Tuning an antibody against a Bacillota helix-turn-helix protein

The starting design is an antibody Fv whose heavy chain (HC) and light chain (LC) sit across the helices and adjoining loops of a helix-turn-helix protein from Bacillota. All structures and outcomes here are computed predictions, and none has been measured in the lab.

Target, possibly one domain of a larger protein: MAYYPRLRDMREDHDLTQQKLAEYLGMPQPQYFRYEQGLRDIPTDILIQLAKLYNTTTDYLLGLTDDPVIPKRPRGASRTPPPTNTRLYK

Starting design: VH: QVQLVQSGAEVKKPGSSVKVSCKASGYTSNRYIGHWVRQAPGQGLEWMGIISMKMGDKYYNQRFKGRVTITADESTSTAYMELSSLRSEDTAVYYCAREDPELPAMQYWGQGTLVTVSS VL: DIVMTQTPLSLSVTPGQPASISCRSSQSLLDNSGTTWLHWYLQKPGQSPQLLIYKVSNRASGVPDRFSGSGSGTDFTLKISRVEAEDVGVYYCMQDLYSPATFGQGTKLEIK

Predicted complex (target, then binder):
Amino acid sequence: MAYYPRLRDMREDHDLTQQKLAEYLGMPQPQYFRYEQGLRDIPTDILIQLAKLYNTTTDYLLGLTDDPVIPKRPRGASRTPPPTNTRLYK
Amino acid sequence: QVQLVQSGAEVKKPGSSVKVSCKASGYTSNRYIGHWVRQAPGQGLEWMGIISMKMGDKYYNQRFKGRVTITADESTSTAYMELSSLRSEDTAVYYCAREDPELPAMQYWGQGTLVTVSS
Amino acid sequence: DIVMTQTPLSLSVTPGQPASISCRSSQSLLDNSGTTWLHWYLQKPGQSPQLLIYKVSNRASGVPDRFSGSGSGTDFTLKISRVEAEDVGVYYCMQDLYSPATFGQGTKLEIK
Repeated sequence: MAYYPRLRDMREDHDLTQQKLAEYLGMPQPQYFRYEQGLRDIPTDILIQLAKLYNTTTDYLLGLTDDPVIPKRPRGASRTPPPTNTRLYK
Repeated sequence: QVQLVQSGAEVKKPGSSVKVSCKASGYTSNRYIGHWVRQAPGQGLEWMGIISMKMGDKYYNQRFKGRVTITADESTSTAYMELSSLRSEDTAVYYCAREDPELPAMQYWGQGTLVTVSS
Repeated sequence: DIVMTQTPLSLSVTPGQPASISCRSSQSLLDNSGTTWLHWYLQKPGQSPQLLIYKVSNRASGVPDRFSGSGSGTDFTLKISRVEAEDVGVYYCMQDLYSPATFGQGTKLEIK
């Protein structure tokens, strides 16, 4: 199980108890407690809900970036295709 | 290989407090939950509360109405349970137990600590 | 609080015969991710409790395969296919999905 310290940090920064956040997410508090402590892998749908609640990205919550701001897609630009990784896509 | 060793038996008067320690030994990470469970003589098991050993987050059985305080010293791998305003019905064996991420249940138990509350 | 109701509360079994213990919870113990948070513990005479079965049906390390757990939702069963003398003690079901975690009343197993 991975530990994601920003889950706790963001909840505390928004003055939420684990009980109140668990109620918002539709789960018992002990279930949320285990996700936040890294004792259970957080489901993707819960992680997305948290990103929306905190108005941030899943990348920020997971520690893949230090920028909490949701990026905007440039107007009129086509999407850049993902880098080709022949090891992964063969 | 994980062992939980608790502090020794105690005899207490009503109205006082008791603090029971639980030290984990063996090669382990600090990412685990410590539980506290008690058993009155001849009775079943009653869950009291938990603490995250690394993070210090905790929650309690509301039945104890703020009389229980659970703490942890991460550096010594020791958890503590303090029960205040003792009554005769608090006479019980108090257990610590450990829940690890790999097996999310109380896999390891201490030997128990008898607390006797008598006038 | 979630009430955990065990039946029977006492069980006397001839060695080599099967035993079955029922546990019923006052609410479903299934979480949103498909995990059911029901565990079984054995307390042998004079000993601390020990984990037997976690998450309904998974045997803890060192638990003989004559022990099995089953069930879903609110109804759960612990079975011992062939009772041995070392199986005497009190069996508890327990849930830790909801706070507070709660145990059943216990089922005392004795040898006849």

Numbering is sequential along each chain, not by an antibody scheme. Binder residues carry HC or LC, and all others belong to the target.

The second HC loop meets a polar patch, where HC D57 forms a salt bridge with R8 and joins HC S52 in hydrogen bonding to Q37. HC I33, HC I50 and HC Y59 gather around the target's F33 ring. HC E99 and LC D96 pair with R34, while the third LC loop rests on P28 and P30. This design is our first reference, and any design that improves on the reference replaces it.

1. Problem: HC M55 lies against Y3, R8 and Q37, and its backbone hydrogen bonds to R8. What does HC M55T do? Solution: It is expected to help greatly, and this design becomes the reference. Threonine stays against R8 and hydrogen bonds to Q37, while HC K54 picks up Y3. A short side chain with a hydroxyl probably suits this polar spot better than a long, flexible methionine, even though the bridge from HC E99 to R34 is lost.

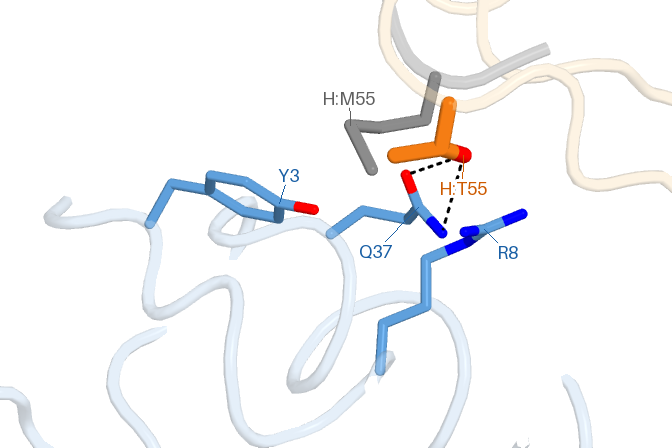
HC M55T, with the old side chain in gray, the new one in orange, and target Y3, R8 and Q37 in blue. Throughout, dashed lines are the polar contacts of just the one model drawn; the text counts only contacts that most of the models share.

2. Problem: HC D57 pairs with R8 and R11 and hydrogen bonds to Q18 and Q37, but lies near the acidic E12 and E36. LC Y98 rests on P28. How do HC D57Q and LC Y98I fare together? Solution: The design is a far poorer predicted binder, so the reference stays. It cannot be placed reliably on the target, leaving no contacts to interpret. Losing the charge, the ring or both could be responsible.

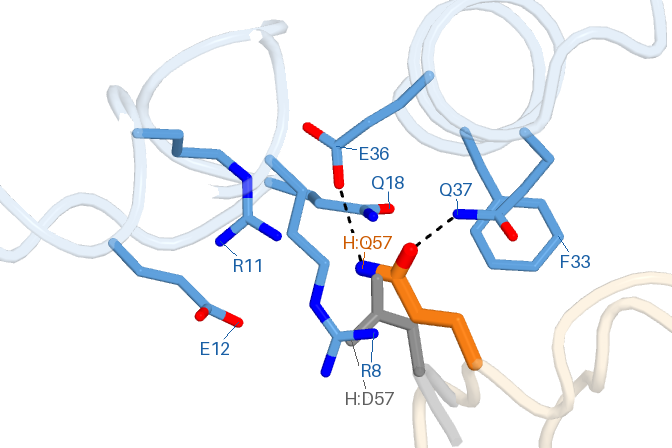
HC D57Q with target R8, R11, Q18 and Q37.

3. Problem: HC K54 leans on Y3. What happens with the aromatic mutation HC K54F? Solution: Predicted binding is about the same, and lysine is kept. Phenylalanine also meets Y3, suggesting that lysine's carbon chain already supplies what this contact needs.

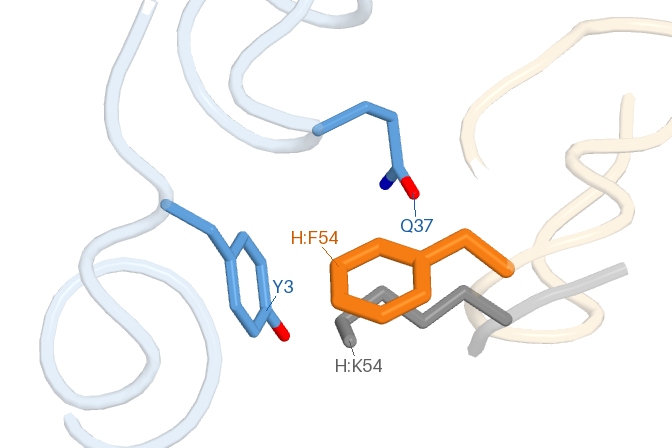
HC K54F beside target Y3 and Q37.

4. Problem: HC G34 has no steady target contact, and LC T35 hydrogen bonds to R40. What comes of HC G34I with LC T35D? Solution: The pair is expected to help, and both enter the reference. Neither new residue touches the target consistently, though HC E99 regains R34 and HC R31 meets M1. Isoleucine might firm up its loop, and aspartate might favor the positive charge near R40, but the contacts do not settle the cause.

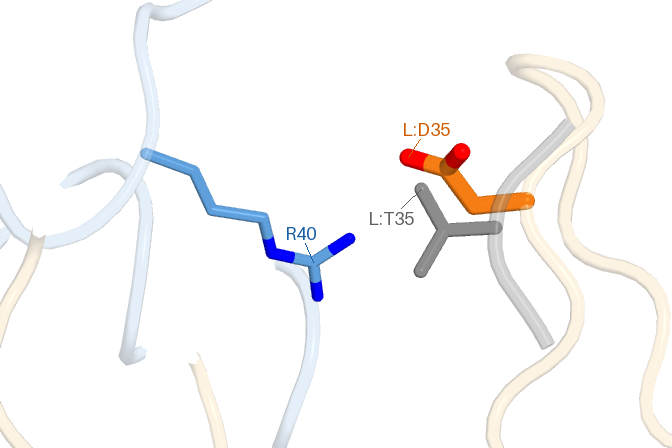
LC T35D with target R40.

5. Problem: HC T55 now touches Y3, R8 and Q37, hydrogen bonding to the last, and HC E99 pairs with R34. What follows from HC T55F plus HC E99S? Solution: They are expected to hurt, and neither is kept. Phenylalanine touches Y3 and bonds to R8 through its backbone but gives up Q37, while serine makes no lasting contact. Either lost polar interaction could account for the decline.

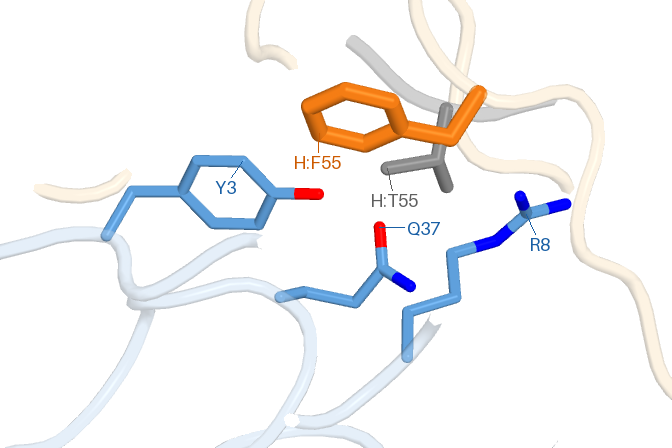
HC T55F among target Y3, R8 and Q37.

6. Problem: LC Y98 and LC S99 rest on P28 and P30, respectively. What if the loop carries LC Y98I and LC S99Q? Solution: This is a much poorer predicted binder, with no dependable placement on the target, and the reference holds. LC Y98I also appears in design 2, which casts suspicion on it, but neither design tests it alone.

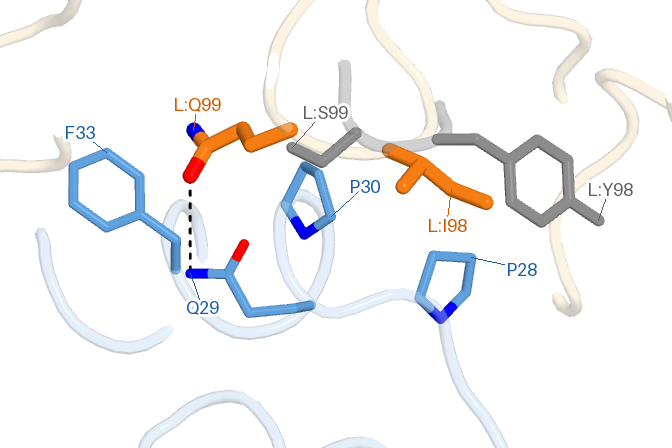
LC Y98I and LC S99Q with target P28, Q29, P30 and F33.

7. Problem: HC I33 contacts the target's F33 and L39, and LC S33 hydrogen bonds to Y35. What is the effect of HC I33V with LC S33E? Solution: The result is a better predicted binder and the new reference. Valine keeps both hydrophobic partners. Glutamate keeps the Y35 bond, lies along Y35, R40 and P43, and forms a salt bridge with R40. Its reach and charge offer a plausible explanation, although the two mutations' effects cannot be separated.

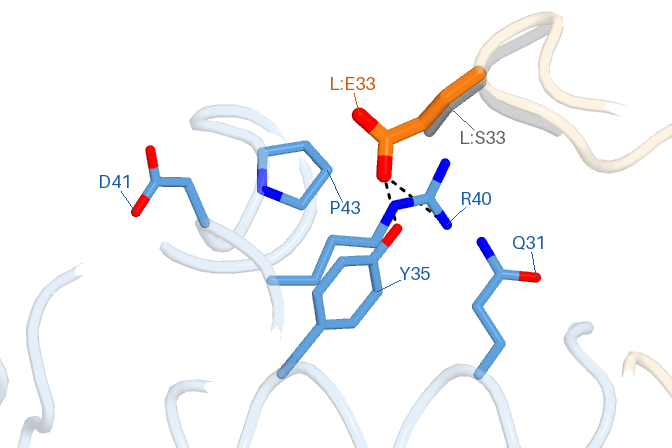
LC S33E with target Y35, R40 and P43.

8. Problem: HC T55 and HC D57 both hydrogen bond to Q37, and the aspartate also pairs with R8 and R11. How does the patch respond to HC T55F and HC D57R? Solution: The combination is expected to hurt and is set aside. Both new residues touch Q37 without hydrogen bonding to it, and arginine puts a positive charge near R11. Trading attraction for repulsion probably adds to the cost of the missing bonds.

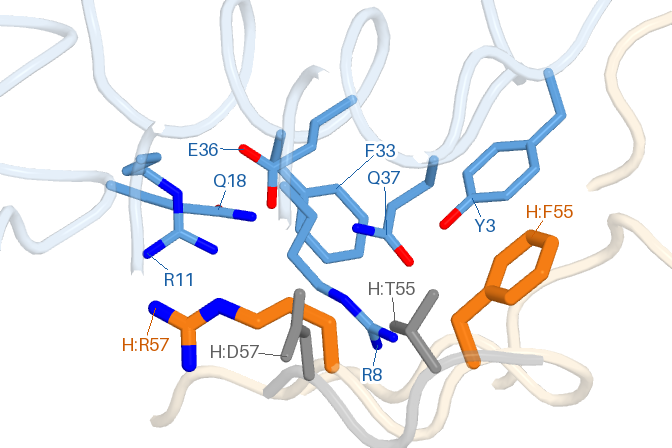
HC T55F and HC D57R with target Y3, R8, R11 and Q37.

9. Problem: LC Y98 lays its ring against P28. What does LC Y98H change? Solution: Little changes in predicted binding, so tyrosine stays. Histidine only grazes P28 and P30, while small contacts shift elsewhere, including a new one between LC D31 and Q31. Close packing on P28 may be dispensable, or those shifts may compensate.

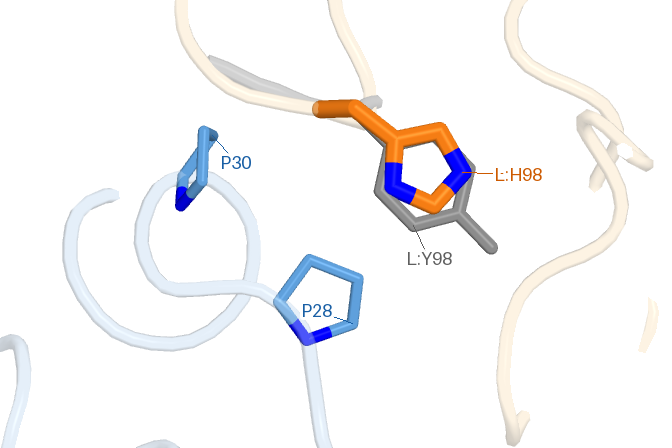
LC Y98H near target P28 and P30.

10. Problem: HC D57 bridges to R8 and R11, and HC Y59 covers Q29, P30 and F33. Where do HC D57L and HC Y59W lead? Solution: They are expected to hurt badly, and the reference is unchanged. Leucine touches R8, F33 and Q37 but makes none of aspartate's salt bridges or hydrogen bonds. Tryptophan keeps P30 and F33 but loses Q29. Hydrophobic contact seems a poor substitute for the polar network, though the larger ring may share the blame.

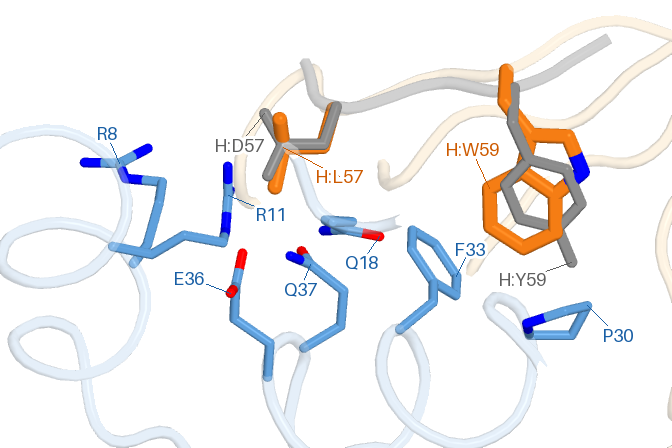
HC D57L and HC Y59W with target R8, R11, P30, F33 and Q37.

11. Problem: HC R31 hydrogen bonds to the backbones of M1 and G38, and HC P101 touches L39. What about HC R31N with HC P101R? Solution: Predicted binding stays roughly level, and neither is carried forward. Asparagine bonds to the Q37 backbone instead. The new arginine keeps L39, bonds to the G38 backbone and pairs with D41. Gains and losses may cancel, or these contacts may count for little.

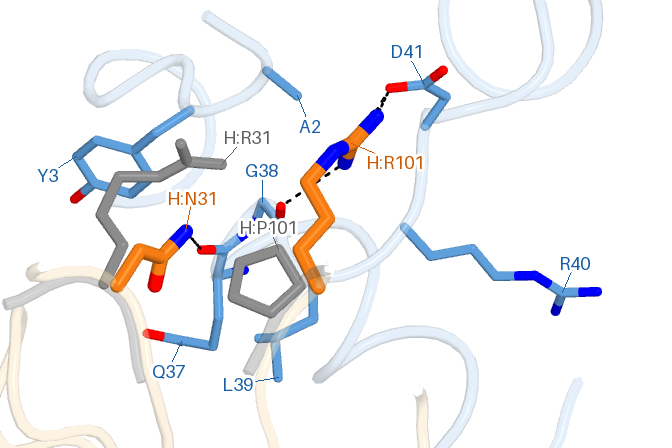
HC R31N and HC P101R with target Q37, G38, L39 and D41.

12. Problem: HC T55 hydrogen bonds to Q37, while LC E33 engages Y35, R40 and P43. How do HC T55Y and LC E33F compare? Solution: They make a poorer predicted binder and are dropped. Tyrosine bonds to Y3 and touches R8 but loses Q37, and HC D57 loses its bond to Q18. Phenylalanine meets P43 and I46, giving up Y35 and R40. The added rings apparently do not repay the polar contacts they displace.

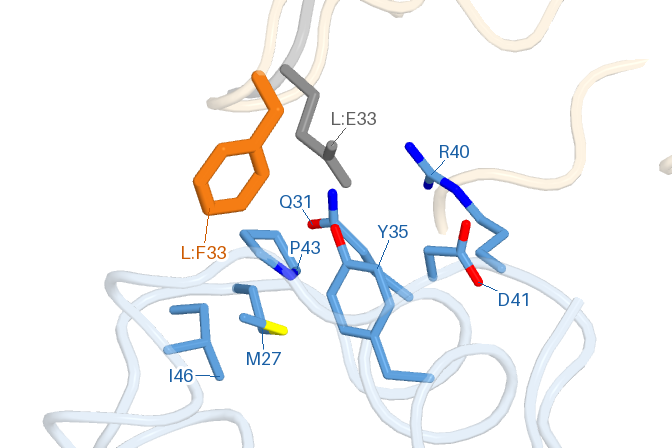
LC E33F with target Y35, R40, P43 and I46.

13. Problem: In the reference, LC D31 forms a salt bridge with R40. What happens when LC D31N removes its charge? Solution: The mutation is expected to make little difference and is not adopted. Asparagine settles against Q31. LC E33 and LC D35 also lose their bridges to R40, but HC E99 gains one, which may offset the loss.

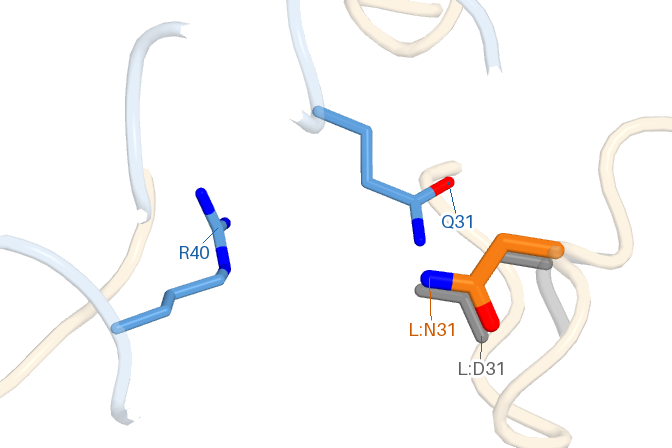
LC D31N with target Q31 and R40.

14. Problem: What if LC D31G removes that same R40-pairing side chain altogether? Solution: Modelled binding is again about equal, and aspartate remains. Glycine only brushes Q31, while LC N32 moves its hydrogen bond from Q31 to Y35. Together with design 13, this suggests that this particular salt bridge is optional.

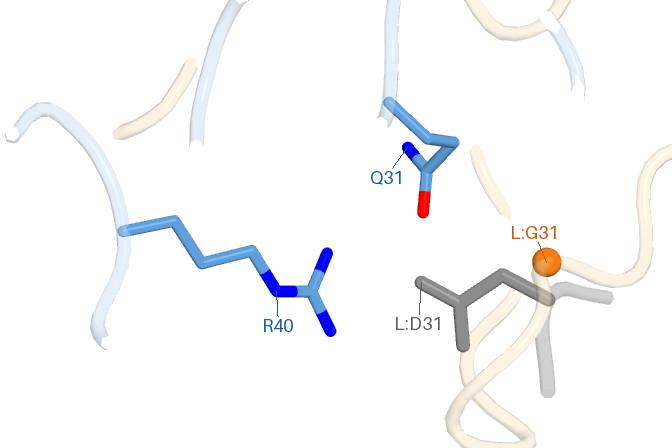
LC D31G with target Q31 and R40.

15. Problem: LC S99 sits against P30. How does LC S99H fare? Solution: It is expected to hurt, so serine stays. Histidine keeps P30 and adds a hydrogen bond to Q29. However, HC Y59 leaves P30 and gains bonds to Q18 and Q29, and HC D57 loses its bridge to R11. The larger side chain probably disturbs the neighboring HC loop, at a cost the new bonds do not cover.

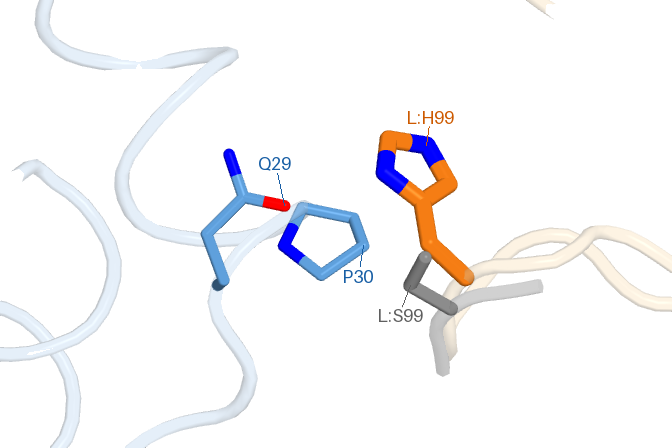
LC S99H beside target Q29 and P30.

16. Problem: HC P101 rests against L39. What does HC P101L bring? Solution: It is a comparable predicted binder, and the reference stands. Leucine keeps L39 and also reaches M1, but contact with a potentially mobile chain end may be worth little.

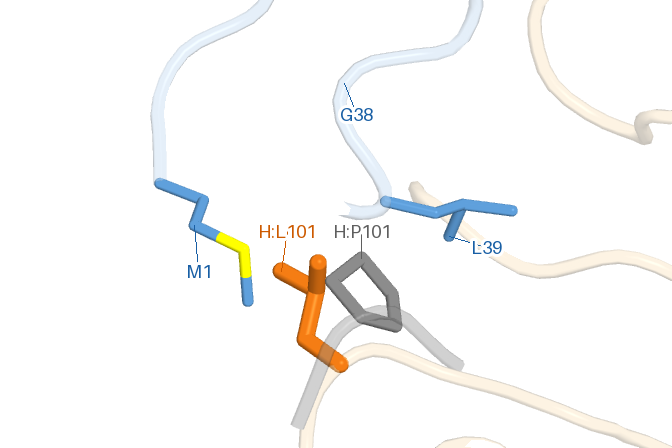
HC P101L with target M1, G38 and L39.

The best design overall is design 7, which carries HC I33V, HC G34I, HC M55T, LC S33E and LC T35D. It is a far better predicted binder than the start, and its interface is modelled with confidence.

Final design: VH: QVQLVQSGAEVKKPGSSVKVSCKASGYTSNRYVIHWVRQAPGQGLEWMGIISMKTGDKYYNQRFKGRVTITADESTSTAYMELSSLRSEDTAVYYCAREDPELPAMQYWGQGTLVTVSS VL: DIVMTQTPLSLSVTPGQPASISCRSSQSLLDNEGDTWLHWYLQKPGQSPQLLIYKVSNRASGVPDRFSGSGSGTDFTLKISRVEAEDVGVYYCMQDLYSPATFGQGTKLEIK

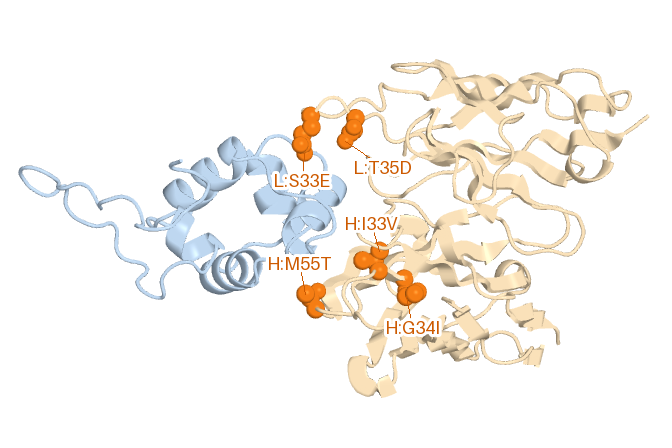
The whole final complex, with the target in pale blue, the binder in pale orange, and side chains that differ from the start as orange spheres.

For this target, the predictions favor short, polar side chains facing R8, R11, Q18 and Q37. Threonine at HC 55 has the clearest support, since it improves predicted binding on its own. Aspartate at HC 57 complements both arginines, and every design that replaces it fares worse, though each also carries a second mutation.

They also favor acidic partners for R34 and R40. HC E99 and LC D96 serve the first, while LC E33 and LC D35, each introduced as half of a favorable pair, serve the second. Around these charges, HC V33 and HC Y59 cover the target's F33, LC W37 lies against R34 and R40, and the small LC S99 fits against P30. A ring at LC 98, either tyrosine or histidine, looks safer than isoleucine.

HC 54, HC 101 and LC 31 tolerate the substitutions tried, with no clear predicted gain. The predictions argue against bulky residues at HC 55 or LC 99, and against giving up the negative charge at HC 57 or, less certainly, at HC 99 or LC 33. An added contact appears to be a poor bargain when it disrupts the polar network around R8, R11 and Q37.